Q: What surface of the target does this binder cover?

A: It covers a largely hydrophobic patch of helix, strand and loops, dotted with charged groups, on the 3-hydroxyacyl-[acyl-carrier-protein] dehydratase FabZ from Planctomycetota. All structures and binding effects here are computed predictions, with no experimental measurements behind them.

Q: The target's sequence is: MKSLTQEQIKEQIPHRDPFLWLDEVVEMNETSIHAKKLITDDLDVFRGHYPNFPILPGVLQCEAAFQAGAVLIAQILETGTGEVPVVTRLNNVQFRKMVRPGDTLDIEVELTEQLSNAFFLKGKVSVSGKVTVRLEFACSAANPSA

The starting minibinder, 87 residues long, is: GADEIFKEASQFLKNLKVDFLMRLPDVTEEEYDEAFQLAYNILRKHVPEEEILLLGTSSEEFLKQGILFFHNIATYIAVIRREKAQQ

Computed backbone of the complex, before any changes:
Amino acid sequence: MKSLTQEQIKEQIPHRDPFLWLDEVVEMNETSIHAKKLITDDLDVFRGHYPNFPILPGVLQCEAAFQAGAVLIAQILETGTGEVPVVTRLNNVQFRKMVRPGDTLDIEVELTEQLSNAFFLKGKVSVSGKVTVRLEFACSAANPSA
Amino acid sequence: GADEIFKEASQFLKNLKVDFLMRLPDVTEEEYDEAFQLAYNILRKHVPEEEILLLGTSSEEFLKQGILFFHNIATYIAVIRREKAQQ
Repeated sequence: MKSLTQEQIKEQIPHRDPFLWLDEVVEMNETSIHAKKLITDDLDVFRGHYPNFPILPGVLQCEAAFQAGAVLIAQILETGTGEVPVVTRLNNVQFRKMVRPGDTLDIEVELTEQLSNAFFLKGKVSVSGKVTVRLEFACSAANPSA
Repeated sequence: GADEIFKEASQFLKNLKVDFLMRLPDVTEEEYDEAFQLAYNILRKHVPEEEILLLGTSSEEFLKQGILFFHNIATYIAVIRREKAQQ
């Protein structure tokens, strides 16, 4: 099991502010990752979603899960190939609870199967032990230059 | 048939761009268009094109495709920015 700071996350995936949706990895191994993201009140999305009633859109909770999955997959991919995972399928998305400023996301993603360059994952996002999003998704390793 | 599907796909893609740029105002249209093209070309290698173009018209399918495209486009904007910084 290992942990990553945000700077170490940046070494694994290309995402940067304002696209980086992970603050840290609290622990991970070869098949699972647990990351965190503090939801602050100054996020640009809250200007429109919703005025006077800020709620984090479910799409950004899924984005956090996808980025956690990308960190996990990066451990499997050889460095220097230029391969970056692309999300190819999203299944069984369940939005259960609202997320508001002040909440910290716990993002847990598990690699359930790998077939060649195809990766299959399950994700769970929670706040204070209560699930806000569940999802299943597939990724493929891809080189943008190919 | 195909004409209706093409019109729906075109409208979905226009709405996706507007929504993305509203949520991430530091992204330029040029960056979006380049990243979209990269993401689409890669997706075509792994997903039947009719699934990318939303041949299923339910609200659930539109939501799922929006979530998927948001991530893939954001990822390739990040890649494009890193590559340009290395030139």

What does K64M+H71R do in the binder's fourth helix?

A: It is expected to hurt. Binder Lys64 originally rests on target Leu90, while binder His71 hydrogen-bonds to target Glu63 and lies against Phe66 and Val87. This candidate cannot be placed reliably on the target, so its contacts are unknown, and neither mutation can be blamed alone.

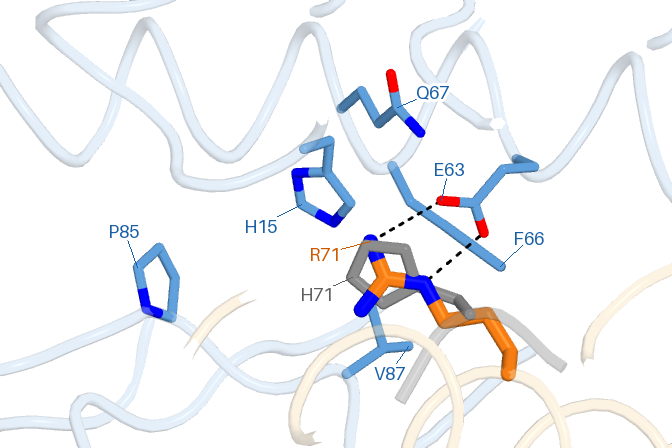
H71R is shown near target Glu63, Phe66 and Val87, with the old side chain gray, the new one orange and target residues blue. These views use one predicted model apiece and draw its polar contacts as dashes; the text counts only contacts that most of the models share.

Q: What about E83R, near the end of that helix?

A: It ranks worse than the starting design. Binder Glu83 only grazes target Ser145, which does little to explain the result, and the arginine's placement is uncertain.

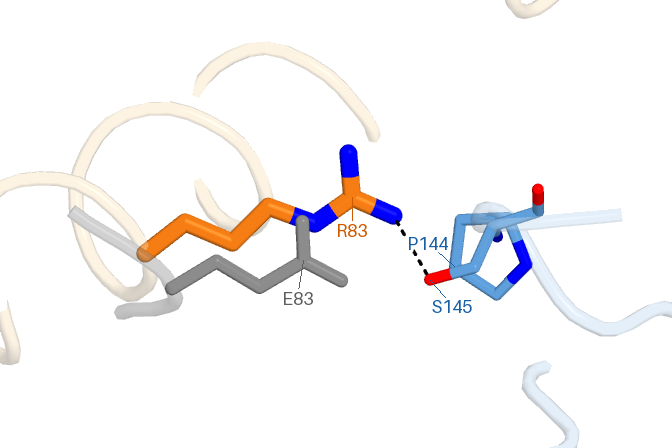
E83R is shown beside target Pro144 and Ser145.

Q: How does E29D+I77L fare?

A: The pair is predicted to be deleterious. Binder Glu29, in the second helix, has no stable target contact, whereas Ile77, in the fourth, leans on target Phe19. Leucine's different branching might fit there less well, but the mutations come together and yield no dependable complex.

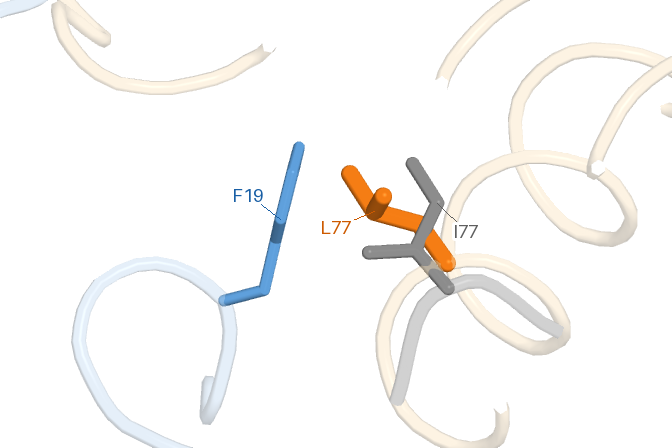
I77L is shown beside target Phe19.

Q: And H46L, in the second helix?

A: It is predicted to bind more tightly and becomes the best design so far. Like the histidine, binder Leu46 sits against target Thr88 and Ser140, although binder Ile42 loses contact with target Ala142. Leucine may suit this strand surface because it covers it without burying polar ring nitrogens.

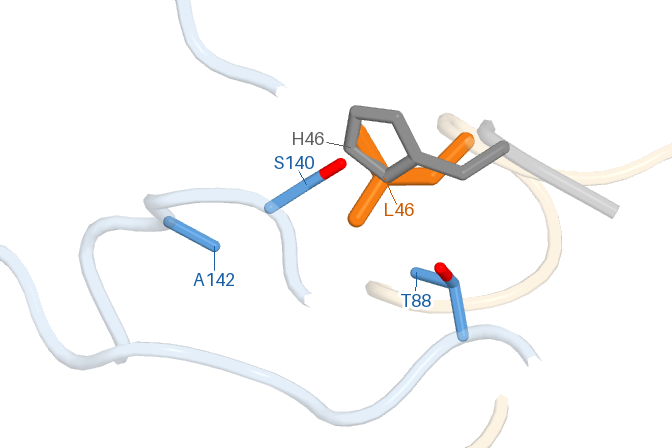
H46L is shown with target Thr88, Ser140 and Ala142.

Q: With Leu46 carried forward, what does P25E+H71K do?

A: It ranks far worse. Binder Pro25 is a loop residue that brushes target Arg47, and His71 is the partner of target Glu63. Lysine might seem a good match for that glutamate, but it lacks histidine's flat ring. Either mutation could be responsible, and the new contacts are unresolved.

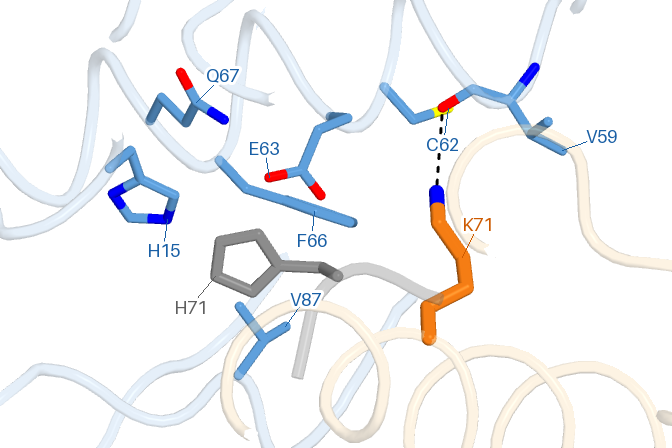
H71K is shown among target residues including Glu63, Phe66 and Val87.

Q: What if the combination is I67M+H71K?

A: That is predicted to bind much more weakly, with no trustworthy arrangement on the target. Binder Ile67, a helical turn from His71, normally nestles among target Val59, Cys62, Phe66, Leu90 and Phe95. The recurring losses with His71 replaced suggest that it matters, though disturbing this hydrophobic cluster could also be costly.

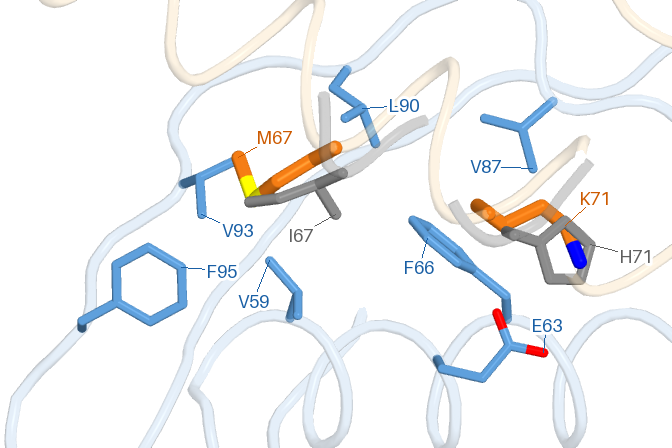
I67M+H71K is shown with target Val59, Glu63, Phe66, Leu90 and their neighbors.

Q: How does D26S+L43V compare?

A: It ranks worse than the best design so far. In the binder's loop, Ser26 removes a negative charge near target Asp44. In the second helix, however, Leu43 lies firmly on target Val86 and Thr88, while the shorter valine only just reaches Val86 and Val87. Binder Tyr76 also loses target Val86. The lost packing may outweigh gains elsewhere, including a backbone hydrogen bond between binder Arg23 and target Val45.

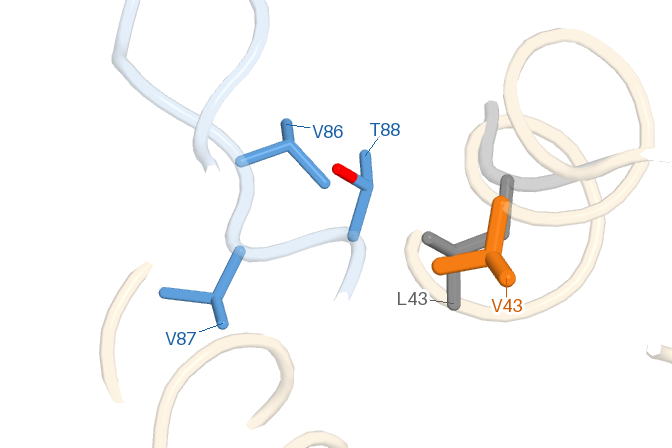
L43V is shown against target Val86, Val87 and Thr88.

Q: What does K64Q do?

A: It is predicted to be neutral and is not kept. Binder Gln64 retains lysine's contacts with target Leu90 and Val93, adds Asn91, and hydrogen-bonds to the backbone of Leu90, Asn92 and Val93. Meanwhile, binder Arg23 loses target Val59. The new bonds may merely repay the cost of taking polar groups out of water.

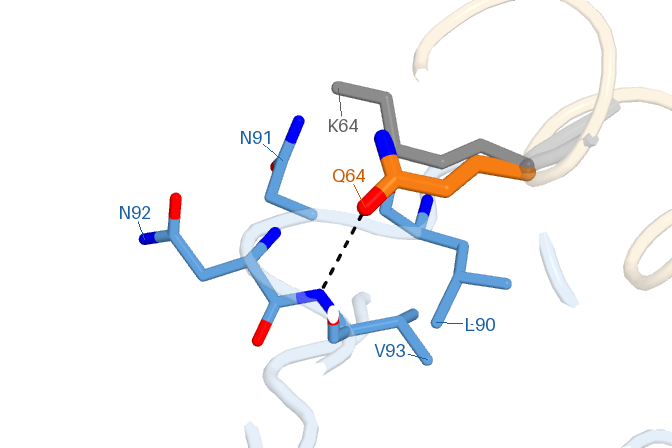
K64Q is shown alongside target Leu90, Asn91, Asn92 and Val93.

Q: And V27R, in the loop after the first helix?

A: It is expected to hurt badly. Binder Val27 lies against the ring of target Phe19, where a long, charged side chain is plausibly a poor substitute for a compact hydrophobic one. Where the arginine would settle is unclear.

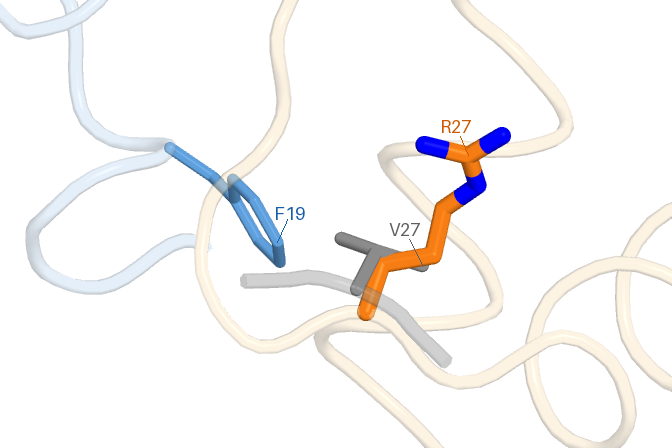
V27R is shown next to target Phe19.

Q: What about P25R in the same loop?

A: This candidate is predicted to bind more weakly, and its position on the target is uncertain. Binder Pro25 hardly touches target Arg47. Charge repulsion is possible, but so is the loss of a loop shape that proline holds in place.

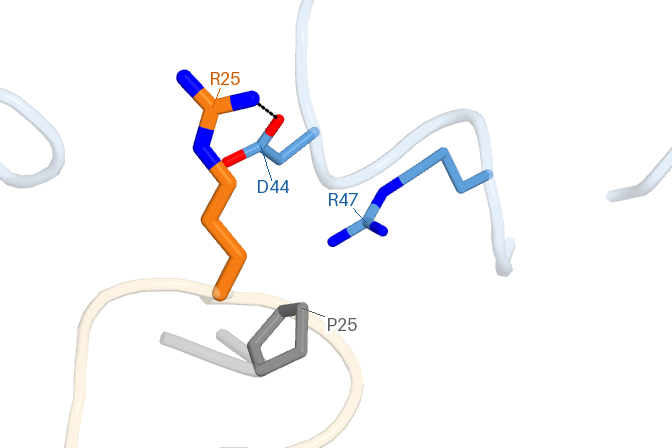
P25R is shown near target Asp44 and Arg47.

Q: How does the neighboring L24Y fare?

A: It ranks far better and becomes the best design so far. Binder Leu24 contacts target Phe19, whereas tyrosine lies against both Pro18 and Phe19 and hydrogen-bonds to Trp21. A broad ring tipped with a hydroxyl seems to supply both the packing and the polar partner that suit this target loop, even though binder Ala78 loses contact with target His15.

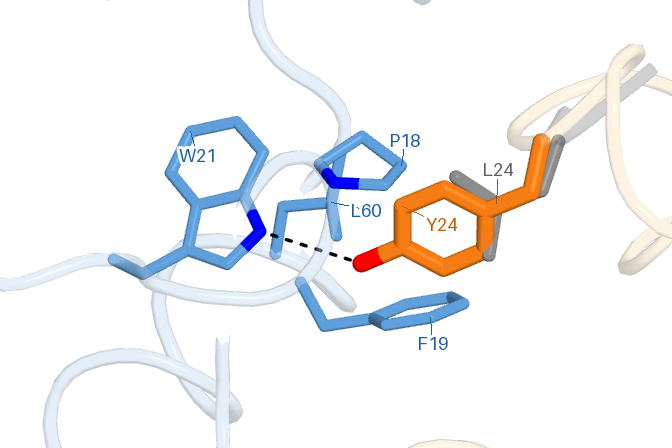
L24Y is shown with target Pro18, Phe19, Trp21 and Leu60.

Q: Building on Tyr24 and Leu46, what does R23I+K64Q do?

A: The pair is predicted to be beneficial, and both mutations are carried forward. In the binder's first helix, Arg23 contacts target Pro57 and Val59, while isoleucine meets Val45, Pro57 and Leu60. Binder Gln64 again adds target Asn91 and bonds to the backbone of Asn92 and Val93. Since K64Q alone is neutral in an earlier design, isoleucine's hydrophobic fit is a plausible explanation, but R23I is not seen on its own.

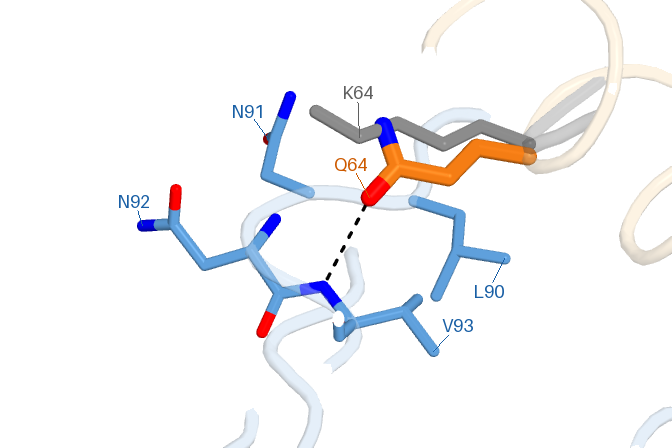
K64Q is shown beside target Leu90, Asn91, Asn92 and Val93.

Q: What happens with D26N?

A: It ranks about the same, so binder Asp26 stays. Asparagine removes the like charge near target Asp44 but finds no lasting contact, while binder Arg82 picks up target Pro14. The repulsion may be too mild to matter.

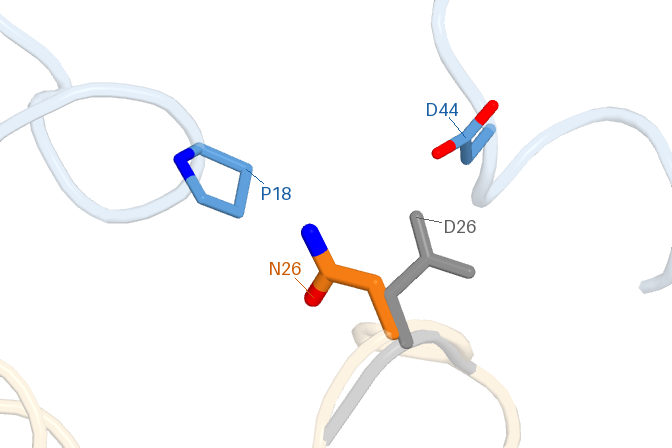
D26N is shown near target Pro18 and Asp44.

Q: And L38E, in the second helix?

A: It is predicted to be strongly deleterious, leaving no reliable complex. Binder Leu38 only skims target Pro144, so the contacts do not explain so large a loss. A charge here might upset the binder's own helix packing.

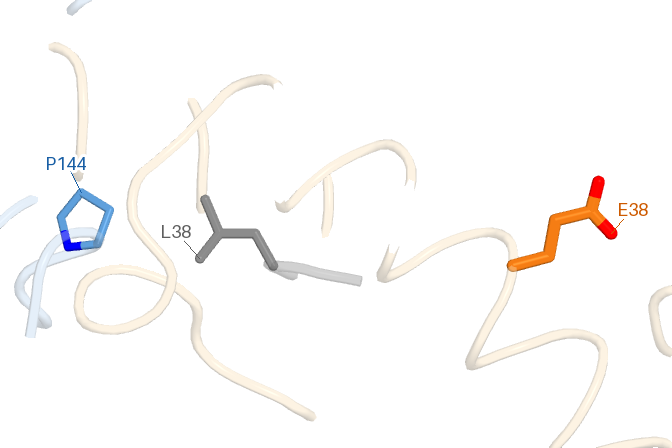
L38E is shown near target Pro144, with the candidate laid onto the earlier design's pose.

Q: What does D19L do in the first helix?

A: It is expected to make no real difference and is left out. Neither aspartate nor leucine at this binder position keeps contact with the target, so the added hydrophobic surface apparently has nothing to cover.

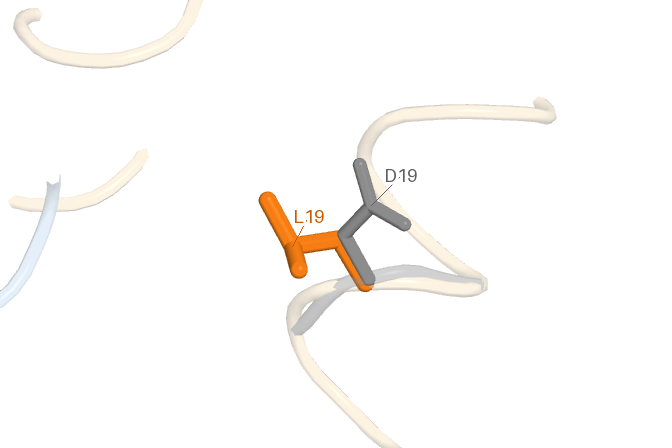
D19L is shown with no target residue close enough to be drawn.

Q: How about P25F?

A: It ranks far worse, with no clear binding arrangement. Binder Pro25 has only glancing contact with target Asp44 and Arg47. Aromatic and basic replacements both lose, as does an acidic one paired with H71K, which points toward proline's backbone constraint more than any charge effect.

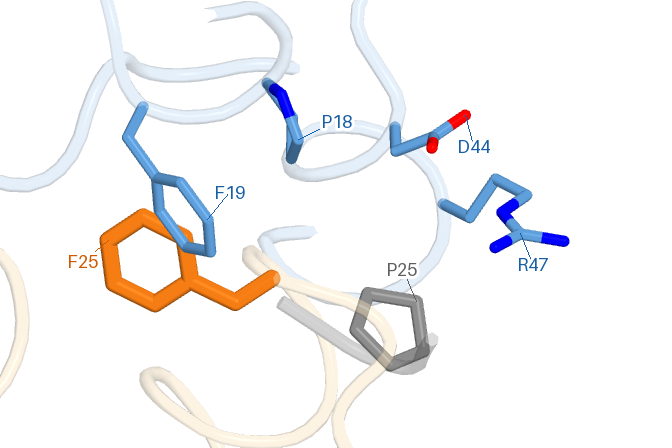
P25F is shown near target Pro18, Phe19, Asp44 and Arg47, overlaid on the earlier design's pose.

Q: What does N72R do in the fourth helix?

A: It is predicted to bind more weakly. Binder Arg72 keeps asparagine's hydrogen bond to the backbone of target Val87, but surrounding contacts shift. Binder Leu68 trades target Thr88 for Leu90, and binder Tyr76 and Ala78 lose target Pro144 and Pro14, respectively. Although binder Leu46 and Arg82 gain contacts, the longer side chain may disturb how the helix sits.

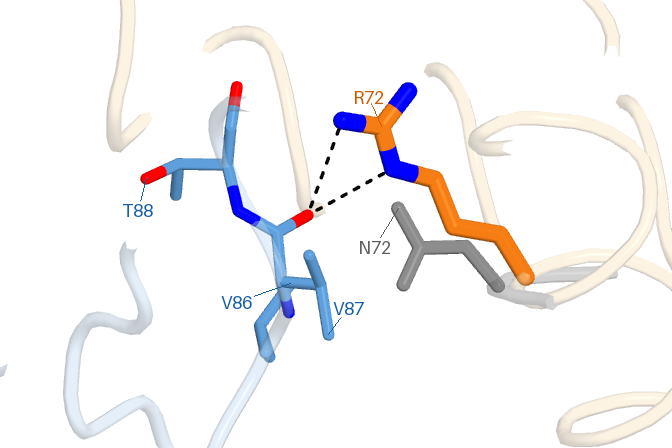
N72R is shown against target Val86, Val87 and Thr88.

Q: And I67V+H71D?

A: It is expected to hurt greatly. The smaller binder Val67 keeps most of isoleucine's contacts but loses target Phe95. Binder Asp71 loses the hydrogen bond to target Glu63 and the contact with Val87, and puts a negative charge beside that glutamate. Both changes look unfavorable, and their shares cannot be separated.

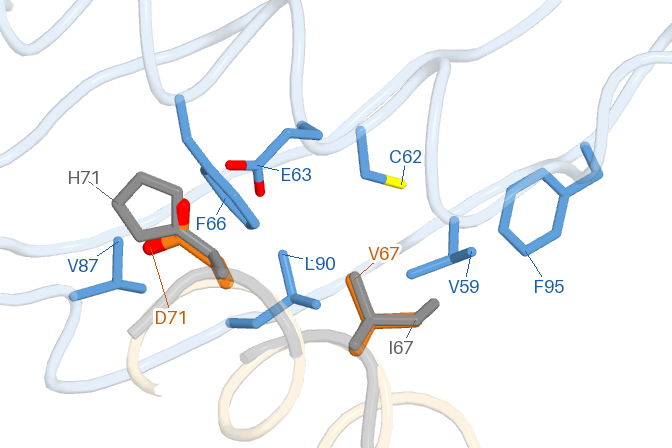
I67V+H71D is shown with target Glu63, Phe66, Val87, Phe95 and their neighbors.

Q: Which design is best overall?

A: The one carrying R23I+L24Y+H46L+K64Q, which ranks far better than the start and has a confidently modelled interface. Its sequence is: GADEIFKEASQFLKNLKVDFLMIYPDVTEEEYDEAFQLAYNILRKLVPEEEILLLGTSSEEFLQQGILFFHNIATYIAVIRREKAQQ

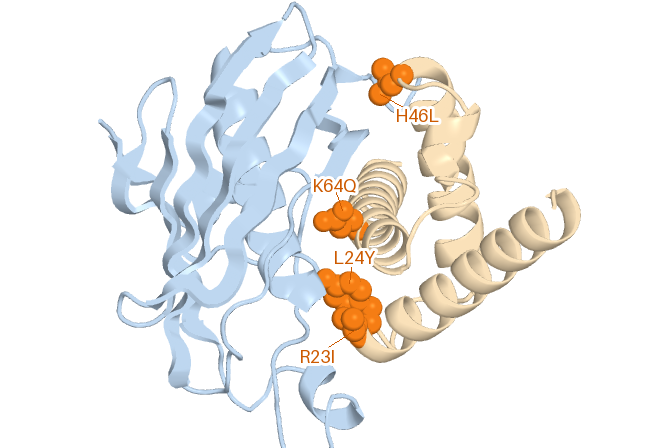
The whole final complex is shown with the target pale blue, the binder pale orange and the side chains that differ from the start as orange spheres.

Q: What does this target want from a binder?

A: The predictions favor tyrosine at binder position 24, against target Pro18, Phe19 and Trp21, with a compact hydrophobic residue at 27. They favor leucines at binder positions 43 and 46 over target Val86 and Thr88, and probably isoleucine at binder position 23. Along the binder's fourth helix, they favor keeping Ile67 in its hydrophobic cluster, His71 paired with target Glu63, and the short Asn72 on the backbone of target Val87, although the evidence for 67 and 71 comes only from paired mutations. Lysine or glutamine serves at binder position 64.

They argue against replacing binder Pro25, putting arginine at 27, 72 or 83, or putting glutamate at 38, even where the original residue scarcely meets the target.